The target was a bacterial phosphoglycolate phosphatase.

Target sequence: MPIQIVIFDCDGVMFDTAGINRAYYNRVMTYMGRPEMTEEQFAYVHAHTGDESIAFLFEDERSFREAQAFRQTLDYMEFIPDMVMEPHLKPLIKTLRPRYKTAVVTNRTDTMPAIISEFDLKRDFDMVVTAWDVQNPKPDPEGLIKVLNHFRLSPEEAIYVGDTHVDEAASSAARVTFVAYANPGLNAAYHIHSLDEIRNIVR

Starting nanobody, numbered sequentially rather than by an antibody scheme: EVQLVESGGGLVQPGRSLTLSCAASGFAFSVYSMGWYRQAPGKQRELVAAISKDRIEYADSVKGRFTISRDNAKNSIYLQMNSLRPEDTALYYCAAAEEGKPKIYWGQGTQVTVSS

This is the structural model for those sequences.
């Protein structure tokens, strides 16, 4: 089946978000008079909820409450300008469109429009599906199926580019070909380290 | 333990108004994006309104009639529903989500019935 649409995850695919997540929680560490996170601490924080992360970093009740109070004063939107866009995203989209449809399926909610605006991505995607647009976010296939139905495409006409087991599961359940970005541990039809490699897949 | 408790639903005549409230606990409230969803009989749950720190979004069907608001001091969001119509009849849910996480927390819902 000829590919008609390329669907992207946001975090870990379109953008490297490790840096802003590190900066965000290090702002809390600095406020609390603590050294910046070790790599081991960041690995936990990057993989868990914000509430779990603060509990992990600040084990005693007083420190936990103080850190949580400060975290509530932070604005995640302040960190968005420092997100690092994958260097081949824009050139790839320029090559793909208008021949191929392009879409985003993300578990982000209200920050996704801000990211689109900040990085001037409005014209780069034919459709953007956030977690607010579905009843069941990834790993549920609903978001991917919503994209397919919108364009009246079969799963065999699409690829989904993701970087986590959440993306792998959603793609498998939707029967969409999965392209793993920079994560060799995933079960995927294709493994890439750069978005420009998508050109070789959709040919 | 995350809890979201809706209130303010009821039976109301077309053209009238209701205010829904959602009280939240168990998470760092102001960090989360909050929203109202609704589910009419036989239909899928749909987003009605969402509010973050900086942005408010509405479904097209409710723009100009519904207003979402947030009070971080009370850990609460509200939905002011004006000019109610029979098609607004649904079970209304409060929802909370942290960016980039697959989990959406849901309340139990409060019924709104618009009928003469």
């Amino acid at each position: 089946m000829p590919i008609q649409i390329v669907i992207f995850d946001c975090d870990g695919v379109m953008f490297d978000t490790a840096g802003i997540n590190r900066a965000y929680y290090n702002r809390v560490m600095t406020y609390m008079g603590r050294p910046e996170m070790t790599e081991e601490q960041f690995a936990y924080v990057h993989a868990h909820t914000g509430d779990e992360s603060i509990a992990f970093l600040f084990e005693d009740e007083r420190s936990f409450r103080e850190a949580q109070a400060f975290r509530q004063t932070l604005d995640y939107m302040e960190f968005i300008p420092d997100m690092v866009m994958e260097p081949h995203l824009k050139p790839l989209i320029k090559t793909l469109r208008p021949r191929y449809k392009t879409a985003v399926v993300t578990n982000r909610t209200d920050t996704m429009p801000a990211i689109i605006s900040e990085f001037d991505l409005k014209r780069d995607f034919d459709m953007v599906v956030t977690a607010w647009d579905v009843q069941n976010p990834k790993p549920d296939p609903e978001g991917l199926i919503k994209v397919l139905n919108h364009f009246r495409l079969s799963p065999e006409e699409a690829i989904y580019v993701g970087d986590t087991h959440v993306d792998e599961a959603a793609s498998s359940a939707a029967r969409v070909t999965f392209v793993a970005y920079a994560n060799p541990g995933l079960n995927a039809a294709y493994h890439i380290h750069s978005l420009d490699e998508i050109r070789n897949i959709v040919r | 333990e995350v809890q979201l408790v809706e209130s303010g639903g009821g039976l109301v005549q077309p053209g009238r108004s209701l205010t829904l409230s959602c009280a939240a606990s168990g998470f760092a409230f102001s960090v989360y994006s909050m929203g109202w969803y609704r589910q009419a009989p036989g239909k899928q749950r749909e987003l009605v309104a969402a509010i973050s720190k900086d942005r408010i979004e509405y479904a097209d069907s409710v723009k100009g009639r519904f207003t979402i608001s947030r009070d971080n001091a009370k850990n609460s969001i509200y939905l002011q529903m004006n000019s109610l119509r029979p098609e607004d009849t649904a079970l209304y849910y409060c929802a909370a989500a942290e960016e980039g996480k697959p989990k959406i927390y849901w309340g139990q819902g409060t019924q709104v019935t618009v009928s003469s």

All structures and binding effects described here were computed, not measured.

## Variant 1: F27R+A28N

With F27R+A28N installed in CDR1, the nanobody was predicted to be an inferior binder. Originally, F27 only grazed target D51, while A28 made a backbone hydrogen bond to D51 and rested against target Q72. The variant could not be placed reliably on the target, so neither substitution could be singled out. The starting sequence remained the working design.

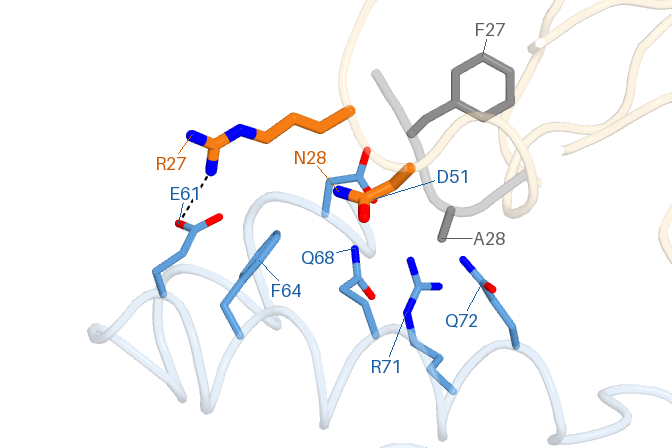
F27R+A28N near target D51, Q68, R71 and Q72, with old side chains gray, new ones orange and target residues blue. Dashes in these pictures mark polar contacts in a single prediction; some don't hold up in repeat predictions, and the text doesn't count them.

## Variant 2: E99D

By the model's reckoning, E99D in CDR3 made a stronger binder than the working design. The aspartate kept the salt bridge to target R108 and hydrogen bonds to T109 and T111. It gave up bonds to the target backbone at D110 and T111 but now packed against R108, and binder G100 gained a backbone-to-backbone hydrogen bond with target N107. The shorter side chain probably let the loop settle closer. E99D was carried forward.

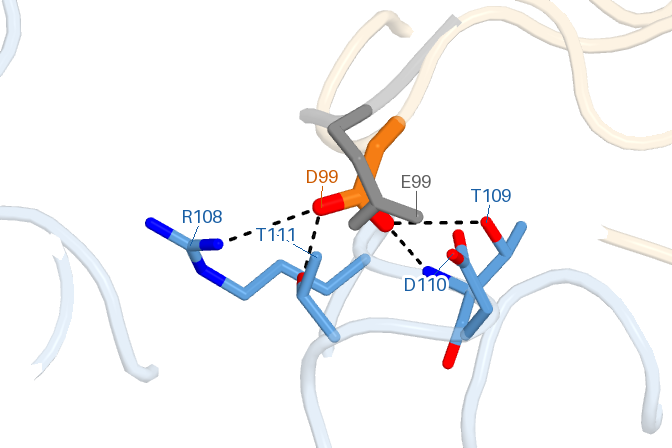
E99D beside target R108, T109, D110 and T111.

## Variant 3: R55Y+K101S

Once the binder acquired R55Y+K101S, the complex was computed to be more stable. In CDR2, Y55 lay against target D110 and P113, as the arginine had, and also reached W132, a natural partner for an aromatic ring. In CDR3, S101 gave up the lysine's hydrogen bond to the target H48 backbone and its packing with T49. This variant alone could not divide the credit, and both substitutions were kept.

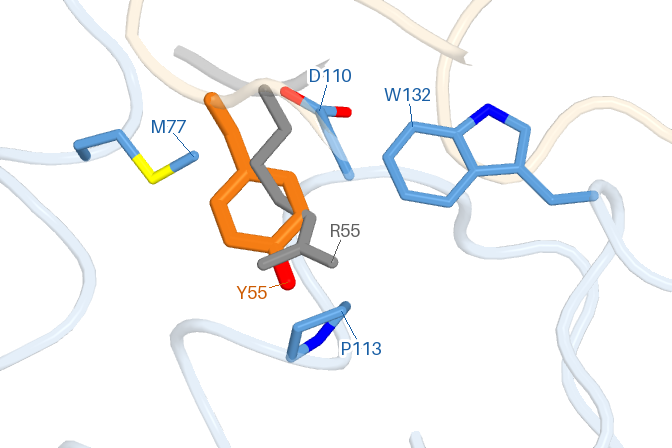
R55Y among target M77, D110, P113 and W132.

## Variant 4: S33I

For S33I in CDR1, the prediction was strongly unfavorable. The serine had fitted against target T109 and W132 and hydrogen-bonded to the latter. Isoleucine touched both, and D110 too, but could not make that bond, and binder Y55 lost its contact with W132. A branched side chain may have crowded this spot. S33 stayed.

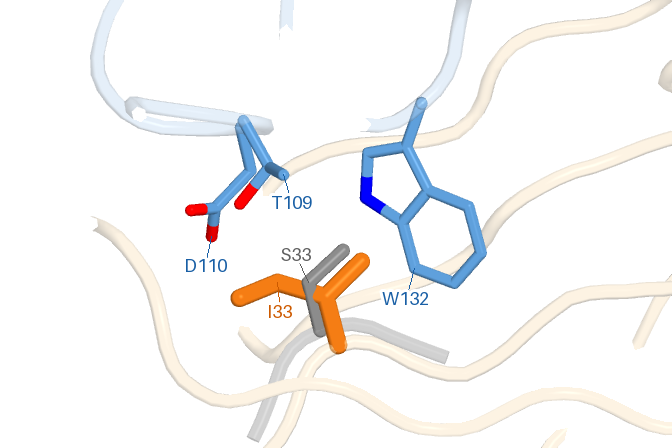
S33I next to target T109, D110 and W132.

## Variant 5: Y32R

With Y32R in CDR1, the modelled complex seemed far more loosely bound. The tyrosine had leaned on target D51 and hydrogen-bonded to it, whereas arginine formed a salt bridge with target D110. Binder A28 and S30 both lost contacts with target Q72, suggesting that the new charge pair came at the cost of the loop's fit. The substitution was dropped.

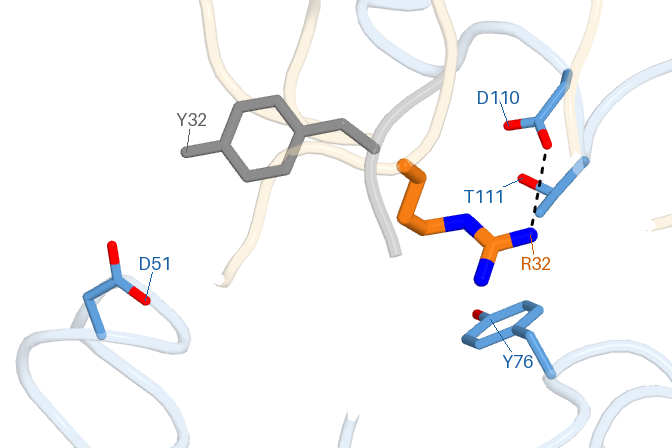
Y32R with target D51, Y76, D110 and T111.

## Variant 6: Y32N

Y32N was expected to lower affinity sharply. No trustworthy placement emerged, so the asparagine's contacts were unknown. Taken with Y32R, the result hinted that a polar group alone could not replace the aromatic ring. The working design kept Y32.

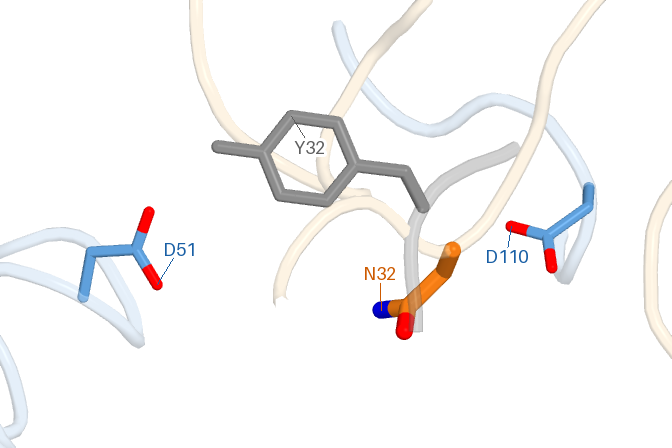
Y32N with target D51 and D110.

## Variant 7: E98D

With E98D installed in CDR3, the nanobody came out as an inferior binder in the prediction. The glutamate had packed against target T49 and G50, hydrogen-bonded to the backbone of G50 and D51, and formed a salt bridge with R71. Aspartate retained only the G50 bond, presumably because it lacked the reach. E98 was retained.

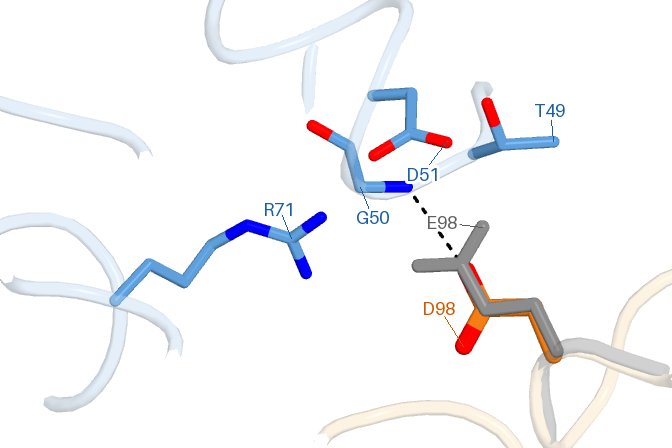
E98D beside target T49, G50, D51 and R71.

## Variant 8: V31Y+E98Q

The model rated V31Y+E98Q a far weaker binder than the working design. V31, in CDR1, had nestled against target R71 and Q72, and E98 had also engaged R71. Added bulk or lost charge could have been responsible, but without a dependable structure the contacts offered no explanation. Neither substitution was kept.

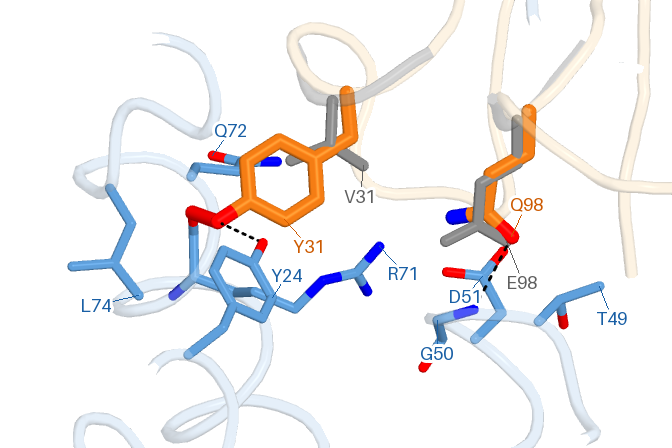
V31Y+E98Q near target T49, G50, D51, R71 and Q72.

## Variant 9: G100E

When the binder acquired G100E in CDR3, the computed complex was about as stable as before. The backbone hydrogen bond with target N107 survived. The new side chain formed a salt bridge with target R108 but also pressed against the like-charged D11, so attraction and repulsion may have cancelled. G100 stayed.

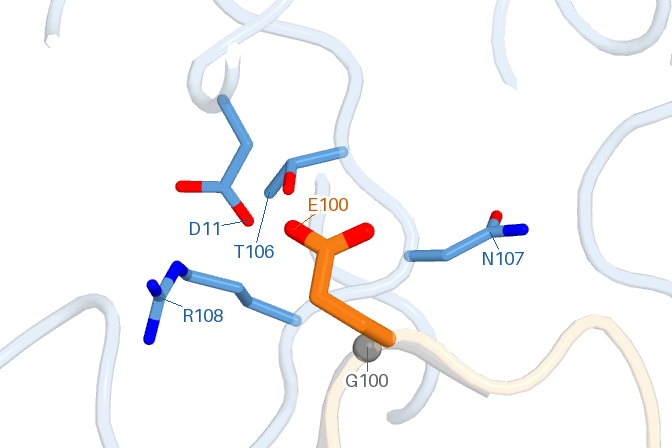
G100E among target D11, T106, N107 and R108.

## Variant 10: S52R

Against this target, S52R in CDR2 was predicted to be highly unfavorable. Arginine replaced the serine's hydrogen bond to target D110 with a salt bridge. However, binder S33 lost its hydrogen bond to target W132 and its contact with T109, and binder A50 came away from W132. Despite new packing by binder A95 and I104, the long side chain seemed to disturb a close fit, and it was discarded.

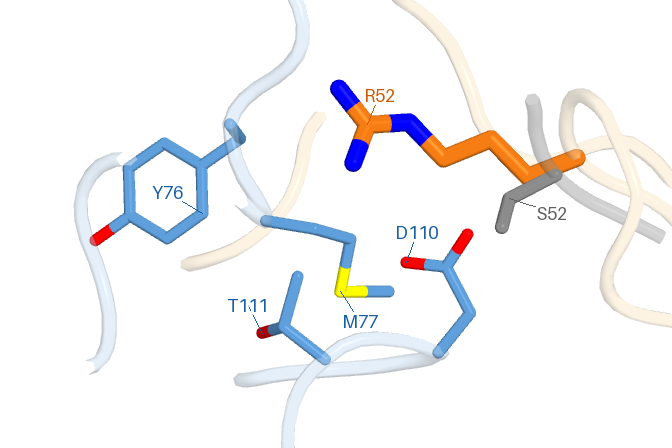
S52R with target Y76, M77, D110 and T111.

## Variant 11: Y32W+S33G

With Y32W+S33G, the modelled complex seemed about as tightly bound as before. Binder W32 only brushed target D51, and G33 hardly reached target W132, so both original hydrogen bonds were gone. An aromatic ring at 32 and a small residue at 33 may therefore have mattered more than those bonds, although the substitutions could have compensated for each other. The pair was not adopted.

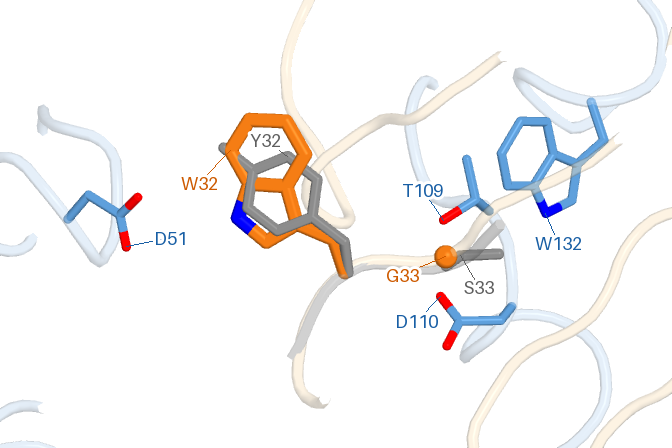
Y32W+S33G near target D51, T109, D110 and W132.

## Variant 12: F27S+G100K

F27S+G100K was expected to leave affinity essentially intact. S27 hydrogen-bonded to target D51, which the phenylalanine had only skimmed. K100 kept the backbone bond with target N107 but lay against the like-charged R108. Since variants with either charge at 100 were tolerated, the backbone probably mattered most there. The working design was unchanged.

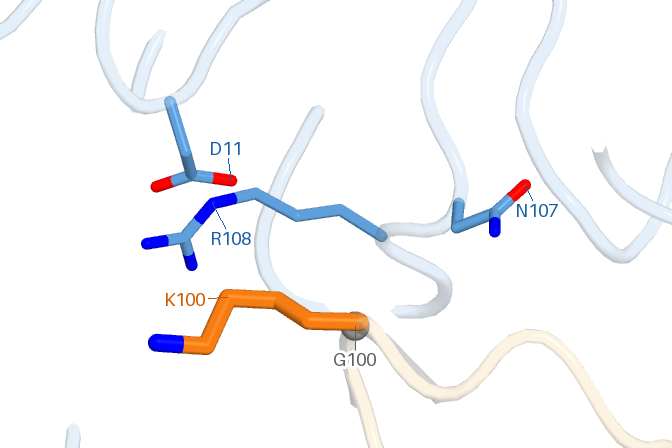
G100K beside target D11, N107 and R108.

## Variant 13: V31S

With V31S installed, the nanobody was predicted to be a much poorer binder. Its position on the target was too uncertain to read contacts from. Plausibly, serine offered too little nonpolar surface to replace the valine against target R71 and Q72. It was not kept.

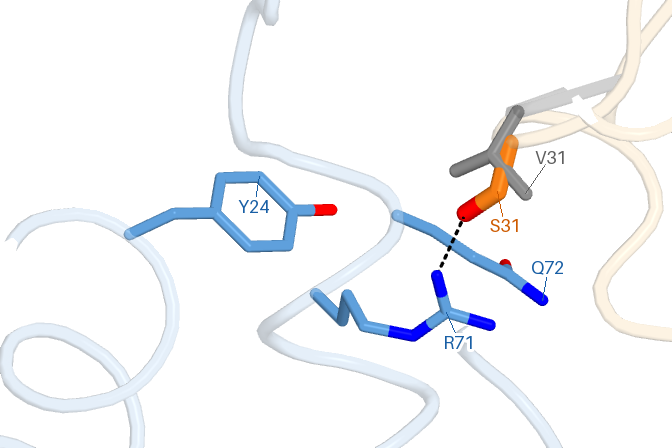
V31S with target Y24, R71 and Q72.

## Variant 14: P102S

By the model's estimate, P102S in CDR3 gave a stronger binder than the working design. Proline had made only glancing contact with target N107, P137, K138 and P139. Serine hydrogen-bonded to N107 and the K138 backbone, which apparently outweighed the loss of a bond from binder S30 to the target Q72 backbone. P102S was carried forward.

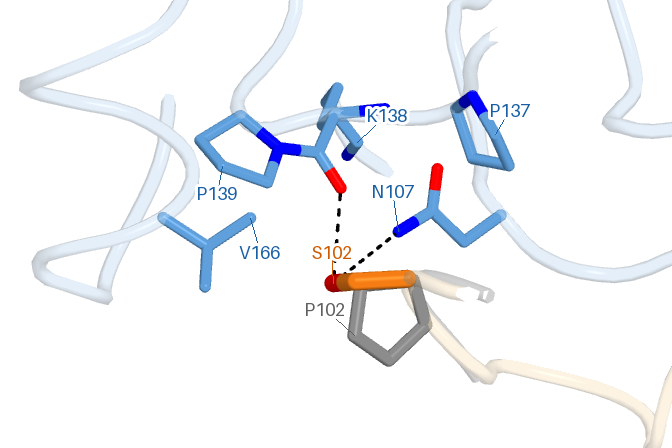
P102S among target N107, P137, K138, P139 and V166.

## Variant 15: I104S

After the binder acquired I104S in CDR3, the complex was computed to be about as stable as before. Isoleucine had rested on target P137, while serine scarcely touched P137 or Q135. That packing seemed to contribute little, and I104 stayed.

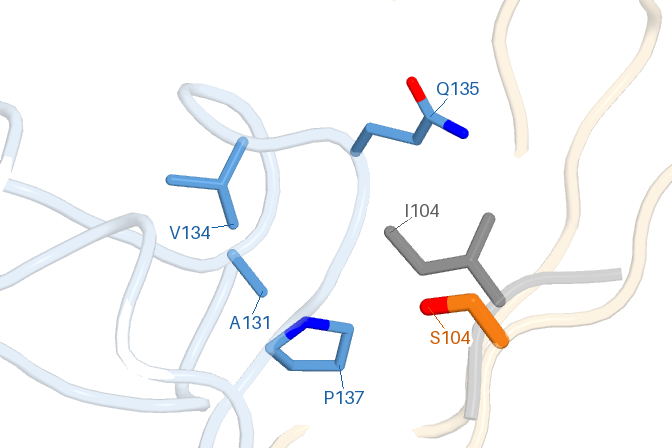
I104S near target A131, V134, Q135 and P137.

## Variant 16: V31L

For V31L, the predicted effect on binding was favorable. Leucine sat against target R71 and Q72, as valine had. Nearby, binder E98 lost its salt bridge to R71 but gained a hydrogen bond to target T49 and packing against D51. The benefit may have come from that rearrangement or from a better nonpolar fit. V31L joined the working design.

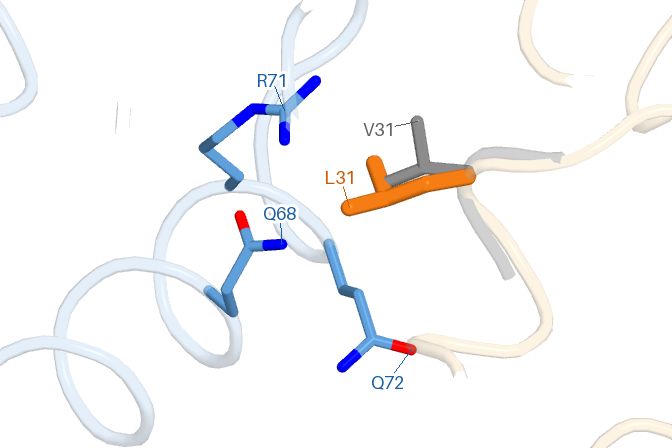
V31L beside target Q68, R71 and Q72.

## Variant 17: S101K

With S101K, the modelled complex seemed far more loosely bound. Where serine had made little contact, the restored lysine again hydrogen-bonded to the target H48 backbone and lay against T49. Meanwhile, binder E98 lost its bonds to T49 and the target D51 backbone, and binder Y32 lost its packing with D51. Lysine apparently competed with more valuable contacts, which supported a benefit from K101S, at least in this background. S101 was retained.

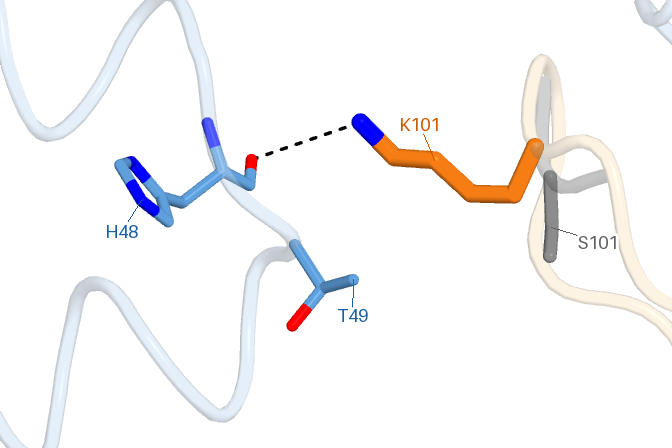
S101K next to target H48 and T49.

## The final design

The best design carried V31L+R55Y+E99D+K101S+P102S. It was predicted to bind far better than the starting nanobody, with a confidently modelled interface.

Final sequence: EVQLVESGGGLVQPGRSLTLSCAASGFAFSLYSMGWYRQAPGKQRELVAAISKDYIEYADSVKGRFTISRDNAKNSIYLQMNSLRPEDTALYYCAAAEDGSSKIYWGQGTQVTVSS

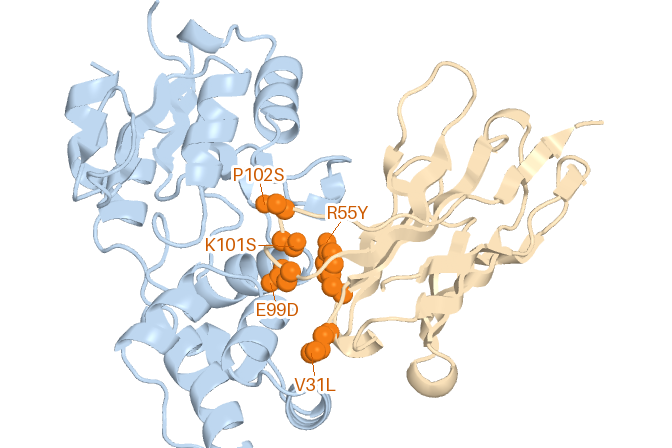
The final complex, with the target pale blue, the binder pale orange and the substituted side chains as orange spheres.

## What this target wants from a binder

In CDR3, the predictions favored two acids of particular lengths: glutamate at 98 to reach target T49, G50 and D51, and aspartate at 99 to fit against target R108, T109 and T111. They also favored serine at 101, apparently to leave E98 room, and serine at 102 to hydrogen-bond with target N107 and K138. Binder positions 100 and 104 were more forgiving.

In CDR1 and CDR2, the predictions favored leucine at 31 against target R71 and Q72, an aromatic ring at 32 near target D51, and small residues at 33 and 52 beside target W132 and D110. Tyrosine at 55 appeared to suit target P113 and W132, though it was never tested alone.

They argued against serine at 31, arginine or asparagine at 32, bulk at 33 or 52, a shortened acid at 98 and lysine at 101. Both arginines that gained a salt bridge to target D110 lowered predicted binding sharply, so preserving the surrounding fit seemed to count for more than adding a charge pair.